# Nanobody variants against a bacterial DUF3052 protein

Target, a bacterial DUF3052 domain-containing protein or one domain of it: MAKNVGYAKRSLIDKLGLKSGHRACFHGAPDDYESTLGVLPEEVTVVRQLRGEFDFIQFFTDRRAVLGKRLPALKKALKKDGMLWVSWPKKASGVPTDVTEDVVRETALGNGLVDVKVAAVDDVWSGLKLVYRKRDR

Starting nanobody (VHH): EVQLVESGGGLVQPGGSLRLSCVGSGRDFSTSIVGWYRQAPGQEPEFLARITVVGEAFYADSVKGRFTISRDLAKSTVYLQMDYLKPEDTAVYYCNALILGRYTKAWGQGTQVTVSS

Computed backbone of the complex, before any changes:
Amino acid sequence: MAKNVGYAKRSLIDKLGLKSGHRACFHGAPDDYESTLGVLPEEVTVVRQLRGEFDFIQFFTDRRAVLGKRLPALKKALKKDGMLWVSWPKKASGVPTDVTEDVVRETALGNGLVDVKVAAVDDVWSGLKLVYRKRDR
Amino acid sequence: EVQLVESGGGLVQPGGSLRLSCVGSGRDFSTSIVGWYRQAPGQEPEFLARITVVGEAFYADSVKGRFTISRDLAKSTVYLQMDYLKPEDTAVYYCNALILGRYTKAWGQGTQVTVSS
């Protein structure tokens, strides 16, 4: 079994900005995503349902229509100082998708969120980090 | 459920070639995206190549021009042809199947490739 539990998984957590004490939701994530992340920081609470407010949300989708439909609810569930990562498949993954970085950015701006960072999540997924505008919090 | 078995690894001299096979079973294999990865001791796994069900191939820059991925749907097999092998290619080679819809990965057990004089 090709299982990795080394420093690379901690590097992804650091890249995403998931920190101790965060209330987090991984929405639409691959079934094995928590294994990909590995050991989470202390006192991170992972909640599977989008209930209450979150410090950290990561939303996975390969369809722009789904992104557009879900983003308002994701924003509402996001604390004013929290972060929302939207992840979509890289071109090189071979996964069919109509989501691009520009689509995510445009959808975010239309919902009052701004992008602050782009990152590779793994060899399949890209991510764009979204936050509330400074003056909205 | 998808199960994968790699084969074709072994010991080869620098400059040599090997062909790895990834035999898949299960209903979802024929519609999966299949990739090859390798991991040397103490190293992170490295993506090498990926092929879709329609035969579109993608390669890491590190192996482009030396490795070729191909797929035989009738035999439920994906191949990795590795040419001009170097000592740096020494690793355990794994295939996986990315099952669309849920993005679940099924992994094989790995096959050892050793490039040494």

The site includes target loops at residues 28–32 and 122–124, Asp62, the strand residue Trp125, and a stretch running from helical Lys91–Ser93 into the Gly94–Pro96 loop. It mixes acidic side chains with small and hydrophobic ones. Numbering is sequential along each chain, with no antibody scheme applied.

All structures here are models, and all effects on binding are predicted from them rather than measured. Each variant is built on, and compared with, the best design so far, called the parent.

## R102Y

Binder Arg102, in CDR3, only grazes target Pro30 and Asp31. Predicted affinity decreases with tyrosine. The ring grazes the same residues, and the backbone of binder Lys105 gains a hydrogen bond to target Asp32. Contacts do not explain the loss, though removing positive charge beside an acidic loop may matter.

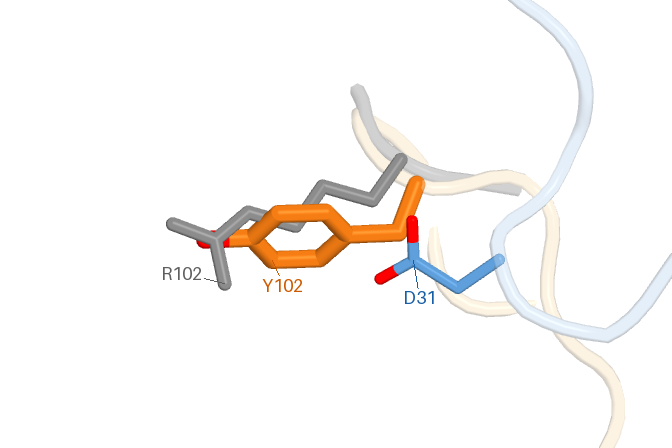
R102Y beside target Asp31, with the old side chain gray, the new one orange and target residues blue. These views use one predicted model apiece and draw its polar contacts as dashes; the discussion ignores those that don't recur across predictions.

## R50F + F58S + L98F

In CDR2, Arg50 forms a salt bridge with target Asp123, hydrogen-bonds to the Ala92 backbone and packs on Ser93, while Phe58 rests on target Ala92 and Gly94. Leu98 of CDR3 lies against target Val124.

Predicted affinity decreases sharply, and the variant cannot be placed reliably. Losing arginine's polar bonds, removing a packing ring or crowding position 98 could each contribute.

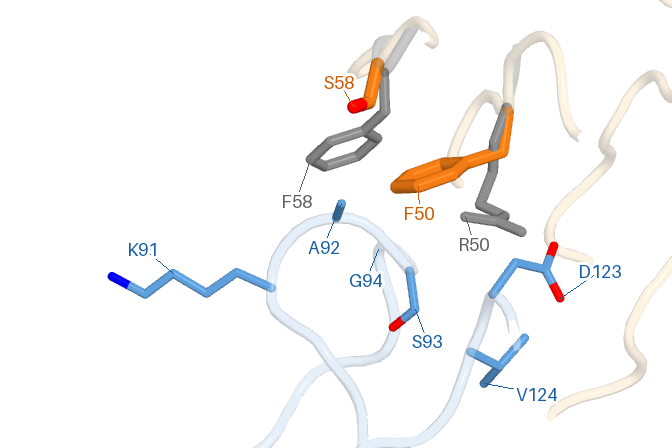
R50F + F58S, laid onto the parent's pose, near target Lys91–Gly94, Asp123 and Val124.

## Y103W + K105R

In CDR3, Tyr103 packs on target Pro30, Asp62 and Trp125 and hydrogen-bonds to Asp62. Binder Lys105 pairs with target Asp123.

Predicted affinity increases, and this variant becomes the parent. Trp103 gives up the hydrogen bond but keeps the packing and extends it to target Val95. Arg105 bridges to both target Asp122 and Asp123, and binder Arg102 gains a backbone-to-backbone hydrogen bond with target Asp31. The larger ring plausibly covers more nonpolar surface, while the broad guanidinium group suits neighboring carboxylates. Their separate contributions are unknown.

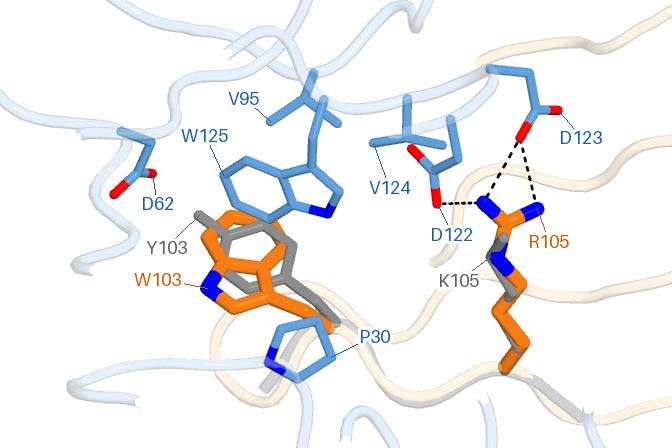
Y103W + K105R among target Pro30, Asp62, Val95 and Asp122–Trp125.

## S30G

Ser30, in CDR1, has no persistent contact with the target. Glycine leaves predicted affinity essentially unchanged, so the parent stays. Gly30 makes no lasting contact either, suggesting that this side chain contributes little.

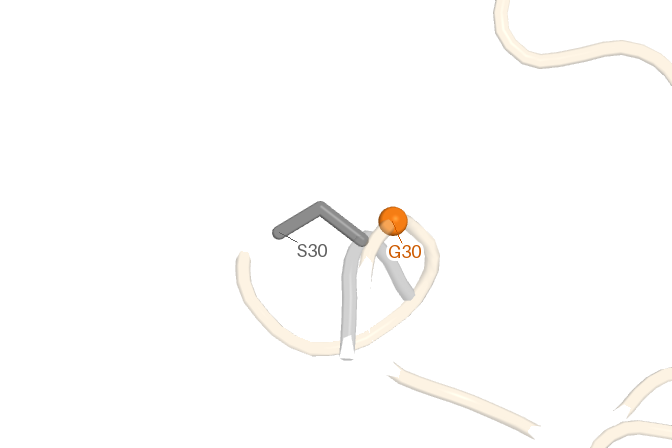
S30G, with no target residue close enough to draw.

## S30G + E56K

Like binder Ser30, Glu56 of CDR2 stays clear of the target. Predicted affinity holds about level, and the pair is not adopted. Neither replacement engages the target, so the charge reversal probably lies too far from the acidic residues to help.

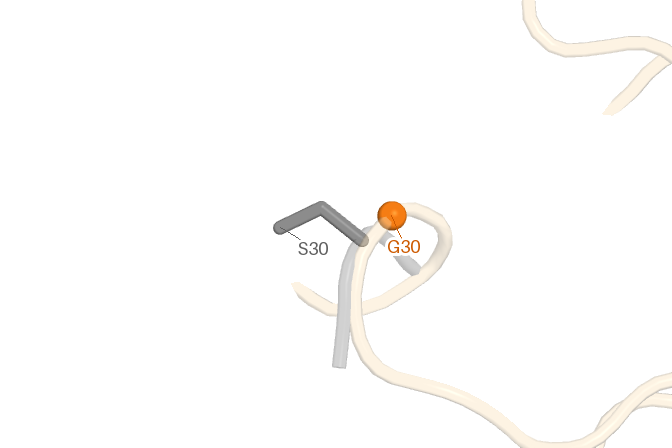
S30G in the double variant, with no target residue within drawing range.

## W103F + R105K

Binder Trp103 packs on target Pro30, Asp62, Val95 and Trp125, and binder Arg105 pairs with target Asp122 and Asp123. The substitutions decrease predicted affinity.

Phe103 keeps the same partners, but Lys105 only brushes target Asp32, Asp123 and Val124. Binder Arg102 loses its backbone bond to target Asp31, binder Thr104 trades packing on Asp31 for a hydrogen bond, and framework Phe47 gains contact with target Asp123. The missing salt bridges are a likely cost, although the smaller ring may share responsibility.

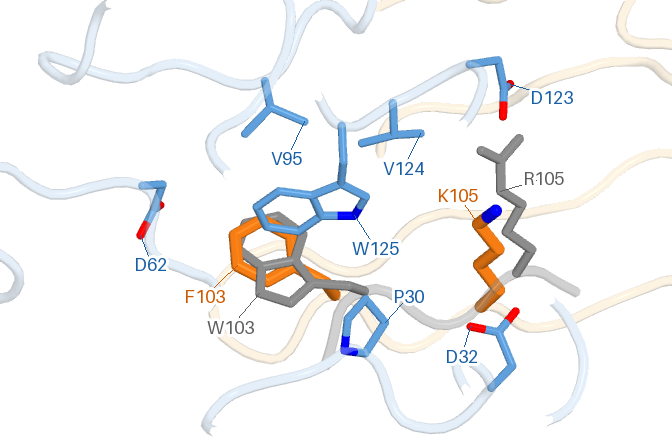
W103F + R105K with target Pro30, Asp32, Asp62, Val95 and Asp123–Trp125.

## T52N + R105N

Thr52 of CDR2 rests on target Gly94, and binder Arg105 holds the target's Asp122–Asp123 pair. With asparagine at both positions, predicted affinity decreases.

Asn52 barely reaches target Gly94, and Asn105 merely skims target Asp32. Binder Thr104 again exchanges packing for a hydrogen bond at target Asp31. A short, neutral amide cannot replace the salt bridges, and looser packing at 52 may add to the loss.

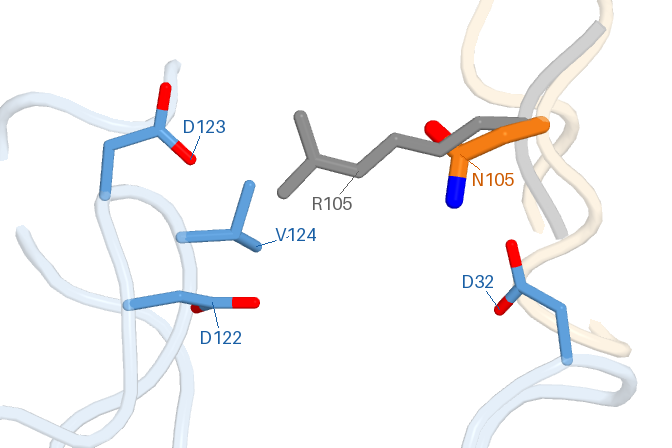
R105N near target Asp32 and Asp122–Val124.

## D28G

Asp28, in CDR1, makes no lasting target contact. Predicted affinity is about the same with glycine, and the parent is retained. Gly28 also stays off the interface. Binder Trp103 loses its contact with target Val95, apparently at little cost.

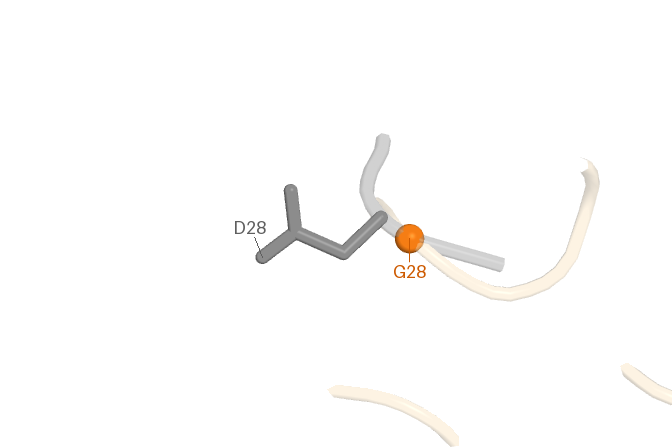
D28G, with no target residue near enough to show.

## V53P

Val53 lies in CDR2 beside Thr52, without a steady target partner. Proline increases predicted affinity and is carried forward. It makes no steady contact either, so direct interactions do not explain the gain. Its ring restricts the backbone and may hold CDR2 in a useful shape.

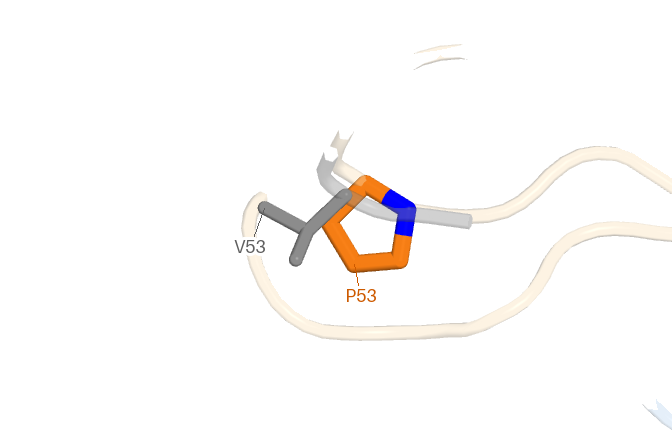
V53P, with no target residue close enough to appear.

## D28G + A57P + G101P

Binder Asp28, Ala57 and Gly101, in CDR1, CDR2 and CDR3 respectively, all lack persistent target contacts. An increase in predicted affinity makes this the new parent.

The new residues also lack such contacts, but the pose shifts. Binder Arg50 moves its hydrogen bond from the backbone of target Ala92 to that of Ser93 and gains packing on Gly94. Framework Phe47 meets target Ser93, while binder Ile33 loses its packing on target Gly94 and Val95. D28G alone was neutral in an earlier parent, so loop stiffening by the prolines is a plausible explanation, but neither proline is tested separately.

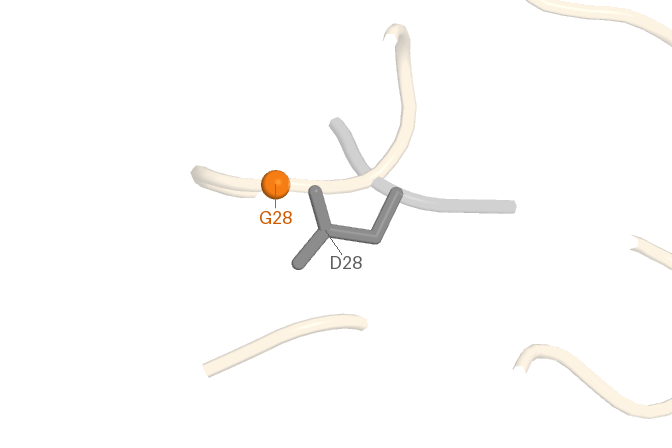
D28G in the triple variant, with no target residue within drawing range.

## F58Y + T104K

Binder Phe58 now covers target Ala92, Ser93 and Gly94. Thr104, in CDR3, packs against and hydrogen-bonds to target Asp31. Predicted affinity decreases for the pair.

Tyr58 loses target Ser93, and Lys104 hardly touches Asp31. New contacts from framework Tyr37, Pro45 and Trp107 to target Met1 do not compensate. Threonine's short hydroxyl-bearing side chain may fit Asp31 better than a long, mobile lysine, though the change at 58 could also be costly.

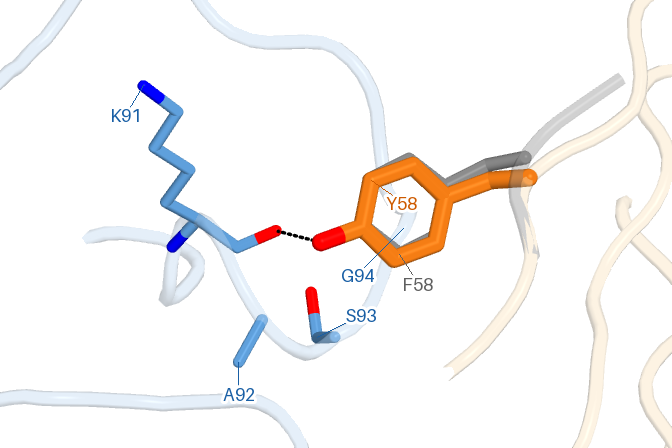
F58Y beside target Lys91–Gly94.

## T52N

In the current pose, binder Thr52 packs on target Pro96. This mutation alone causes a large decrease in predicted affinity. Asn52 loses Pro96 and only grazes target Gly94. Threonine's compact, branched shape probably suits the proline ring better than a polar amide does.

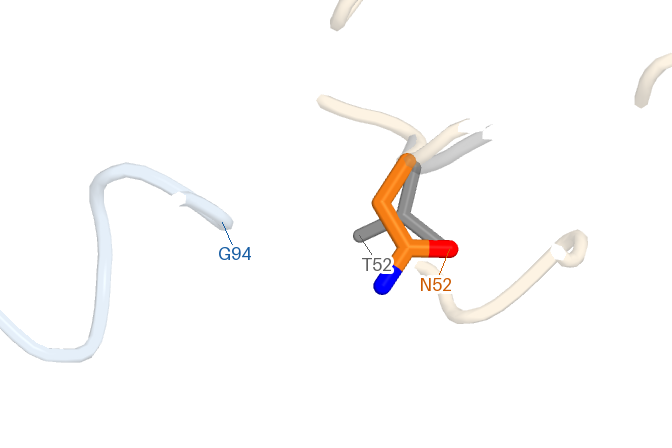
T52N near target Gly94, with the parent laid onto the variant's pose.

## R105Y

Binder Arg105 forms salt bridges with target Asp122 and Asp123. With tyrosine, predicted affinity decreases steeply. No reliable pose emerges, consistent with an uncharged ring being unable to anchor CDR3 at this acidic patch.

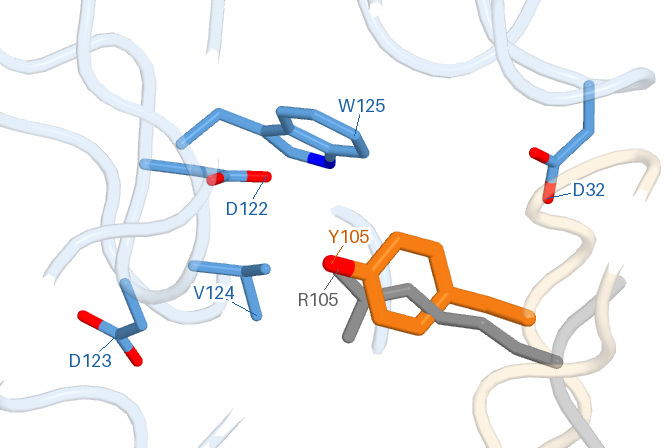
R105Y near target Asp32 and Asp122–Trp125.

## R50Q + T104H

Binder Arg50 hydrogen-bonds to the target's Ser93 backbone and lies along Gly94 and Val95, while binder Thr104 holds target Asp31. The result is a large decrease in predicted affinity, with an uncertain binding mode. Glutamine may lack arginine's reach, and histidine may be too bulky at 104. The two effects cannot be separated.

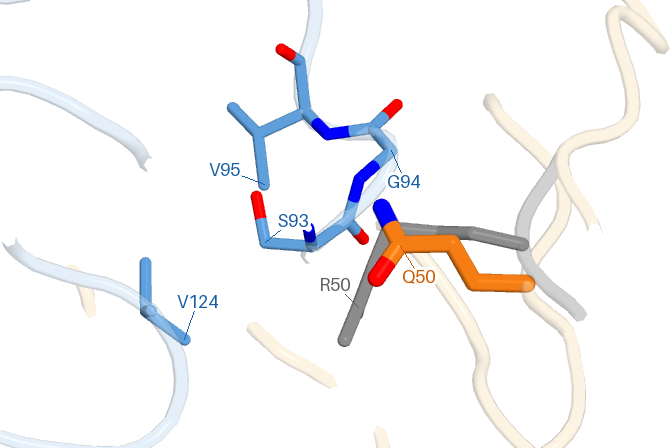
R50Q near target Ser93–Val95 and Val124.

## R102Y + R105D

Binder Arg102 packs on target Asp31 and bonds to it backbone to backbone, and binder Arg105 pairs with target Asp122 and Asp123. Predicted affinity decreases greatly, and no dependable pose is found. Asp105 would face like charges, making repulsion a likely cause. R102Y was also unfavorable on its own in the starting design.

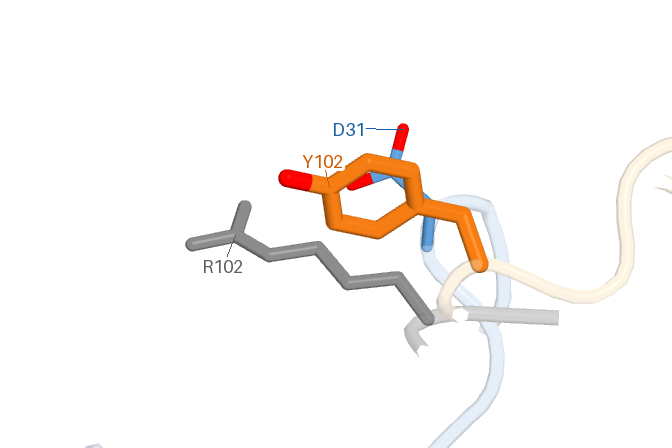
R102Y in the double variant, beside target Asp31.

## L98N

Binder Leu98 now makes only glancing contact with target Val95 and Val124. Asparagine decreases predicted affinity sharply and leaves the pose unresolved. Such light contacts hardly explain the size of the loss. Leucine may support CDR3, or a polar amide may be poorly accommodated beside the valines.

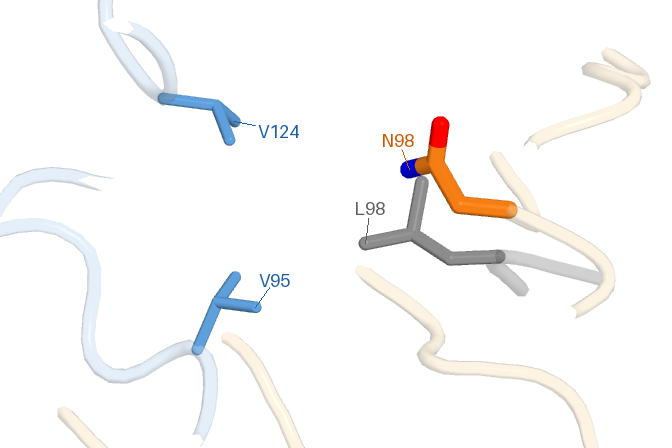
L98N near target Val95 and Val124.

## R50M + R102K + R105K

These binder arginines engage target Ser93–Val95, Asp31 and Asp122–Asp123, respectively. Replacing them together brings a large decrease in predicted affinity, with no trustworthy pose. Methionine cannot donate the side-chain hydrogen bond at 50, and the lysines keep the charge but lose the guanidinium geometry. Any of the three could be responsible.

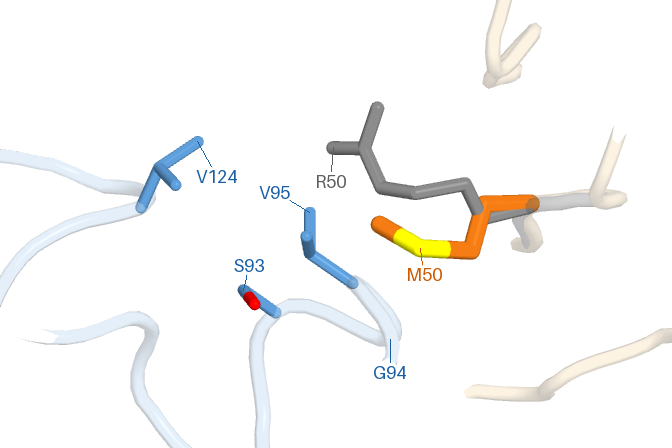
R50M, laid onto the parent's pose, near target Ser93–Val95 and Val124.

## I33V + R102M

Ile33 of CDR1 lightly touches target Val95 and Pro96, and binder Arg102 sits against target Asp31. Predicted affinity decreases by a wide margin.

Val33 has no steady contact, and binder Phe47 loses target Ser93. Met102 keeps both the packing and the backbone bond to target Asp31. These modest changes explain the result only partly. As with R102Y, lost positive charge may matter, but I33V is not tested alone.

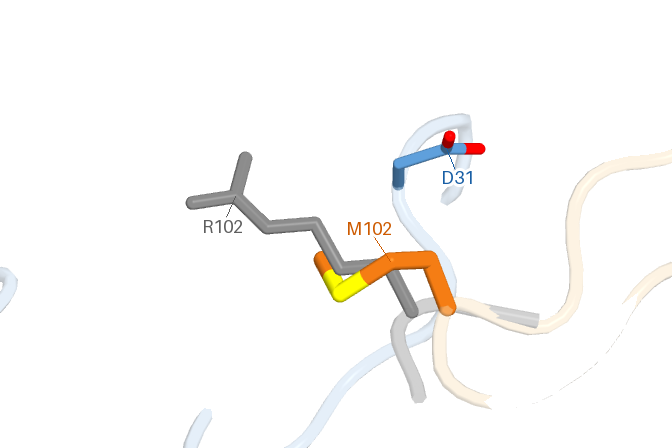
R102M beside target Asp31.

## The final design and what the target favors

The best design carries D28G + V53P + A57P + G101P + Y103W + K105R. Its predicted affinity is far higher than the starting nanobody's, and its interface is modelled with confidence.

Final nanobody: EVQLVESGGGLVQPGGSLRLSCVGSGRGFSTSIVGWYRQAPGQEPEFLARITPVGEPFYADSVKGRFTISRDLAKSTVYLQMDYLKPEDTAVYYCNALILPRWTRAWGQGTQVTVSS

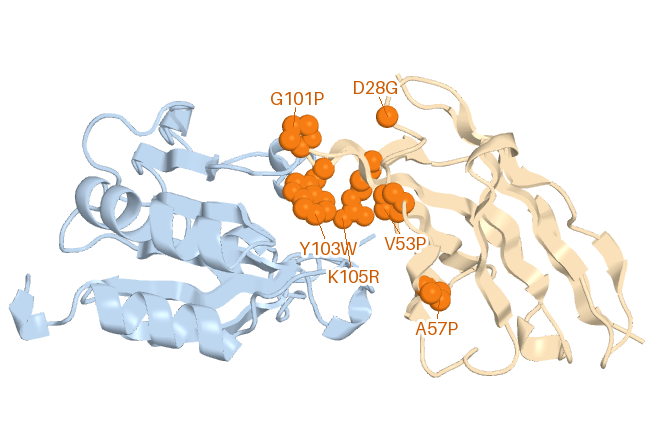
The final complex, with the target pale blue, the binder pale orange and side chains that differ from the start as orange spheres.

The predictions favor a CDR3 that matches the target's acidic and nonpolar patches. Binder position 105 prefers arginine to span target Asp122 and Asp123, and framework Tyr37 also hydrogen-bonds to Asp123. A large aromatic at binder 103, tryptophan in the best design, covers target Pro30, Asp62, Val95 and Trp125. Binder Arg102 and the small, polar Thr104 hold target Asp31.

Along target Ala92–Pro96, the models favor a long hydrogen-bond donor at binder Arg50, a compact branched side chain at Thr52, and aromatic packing from Phe47 and Phe58. Away from direct contact, they favor proline at binder 53 and the combination containing prolines at 57 and 101, perhaps for loop shape.

The clearest single changes to avoid in the binder are asparagine at 52 or 98 and tyrosine at 102 or 105. Every variant that replaces Arg50, Arg102, Thr104 or Arg105 has lower predicted affinity, even when lysine preserves an arginine's charge, although much of that evidence comes from combined mutations.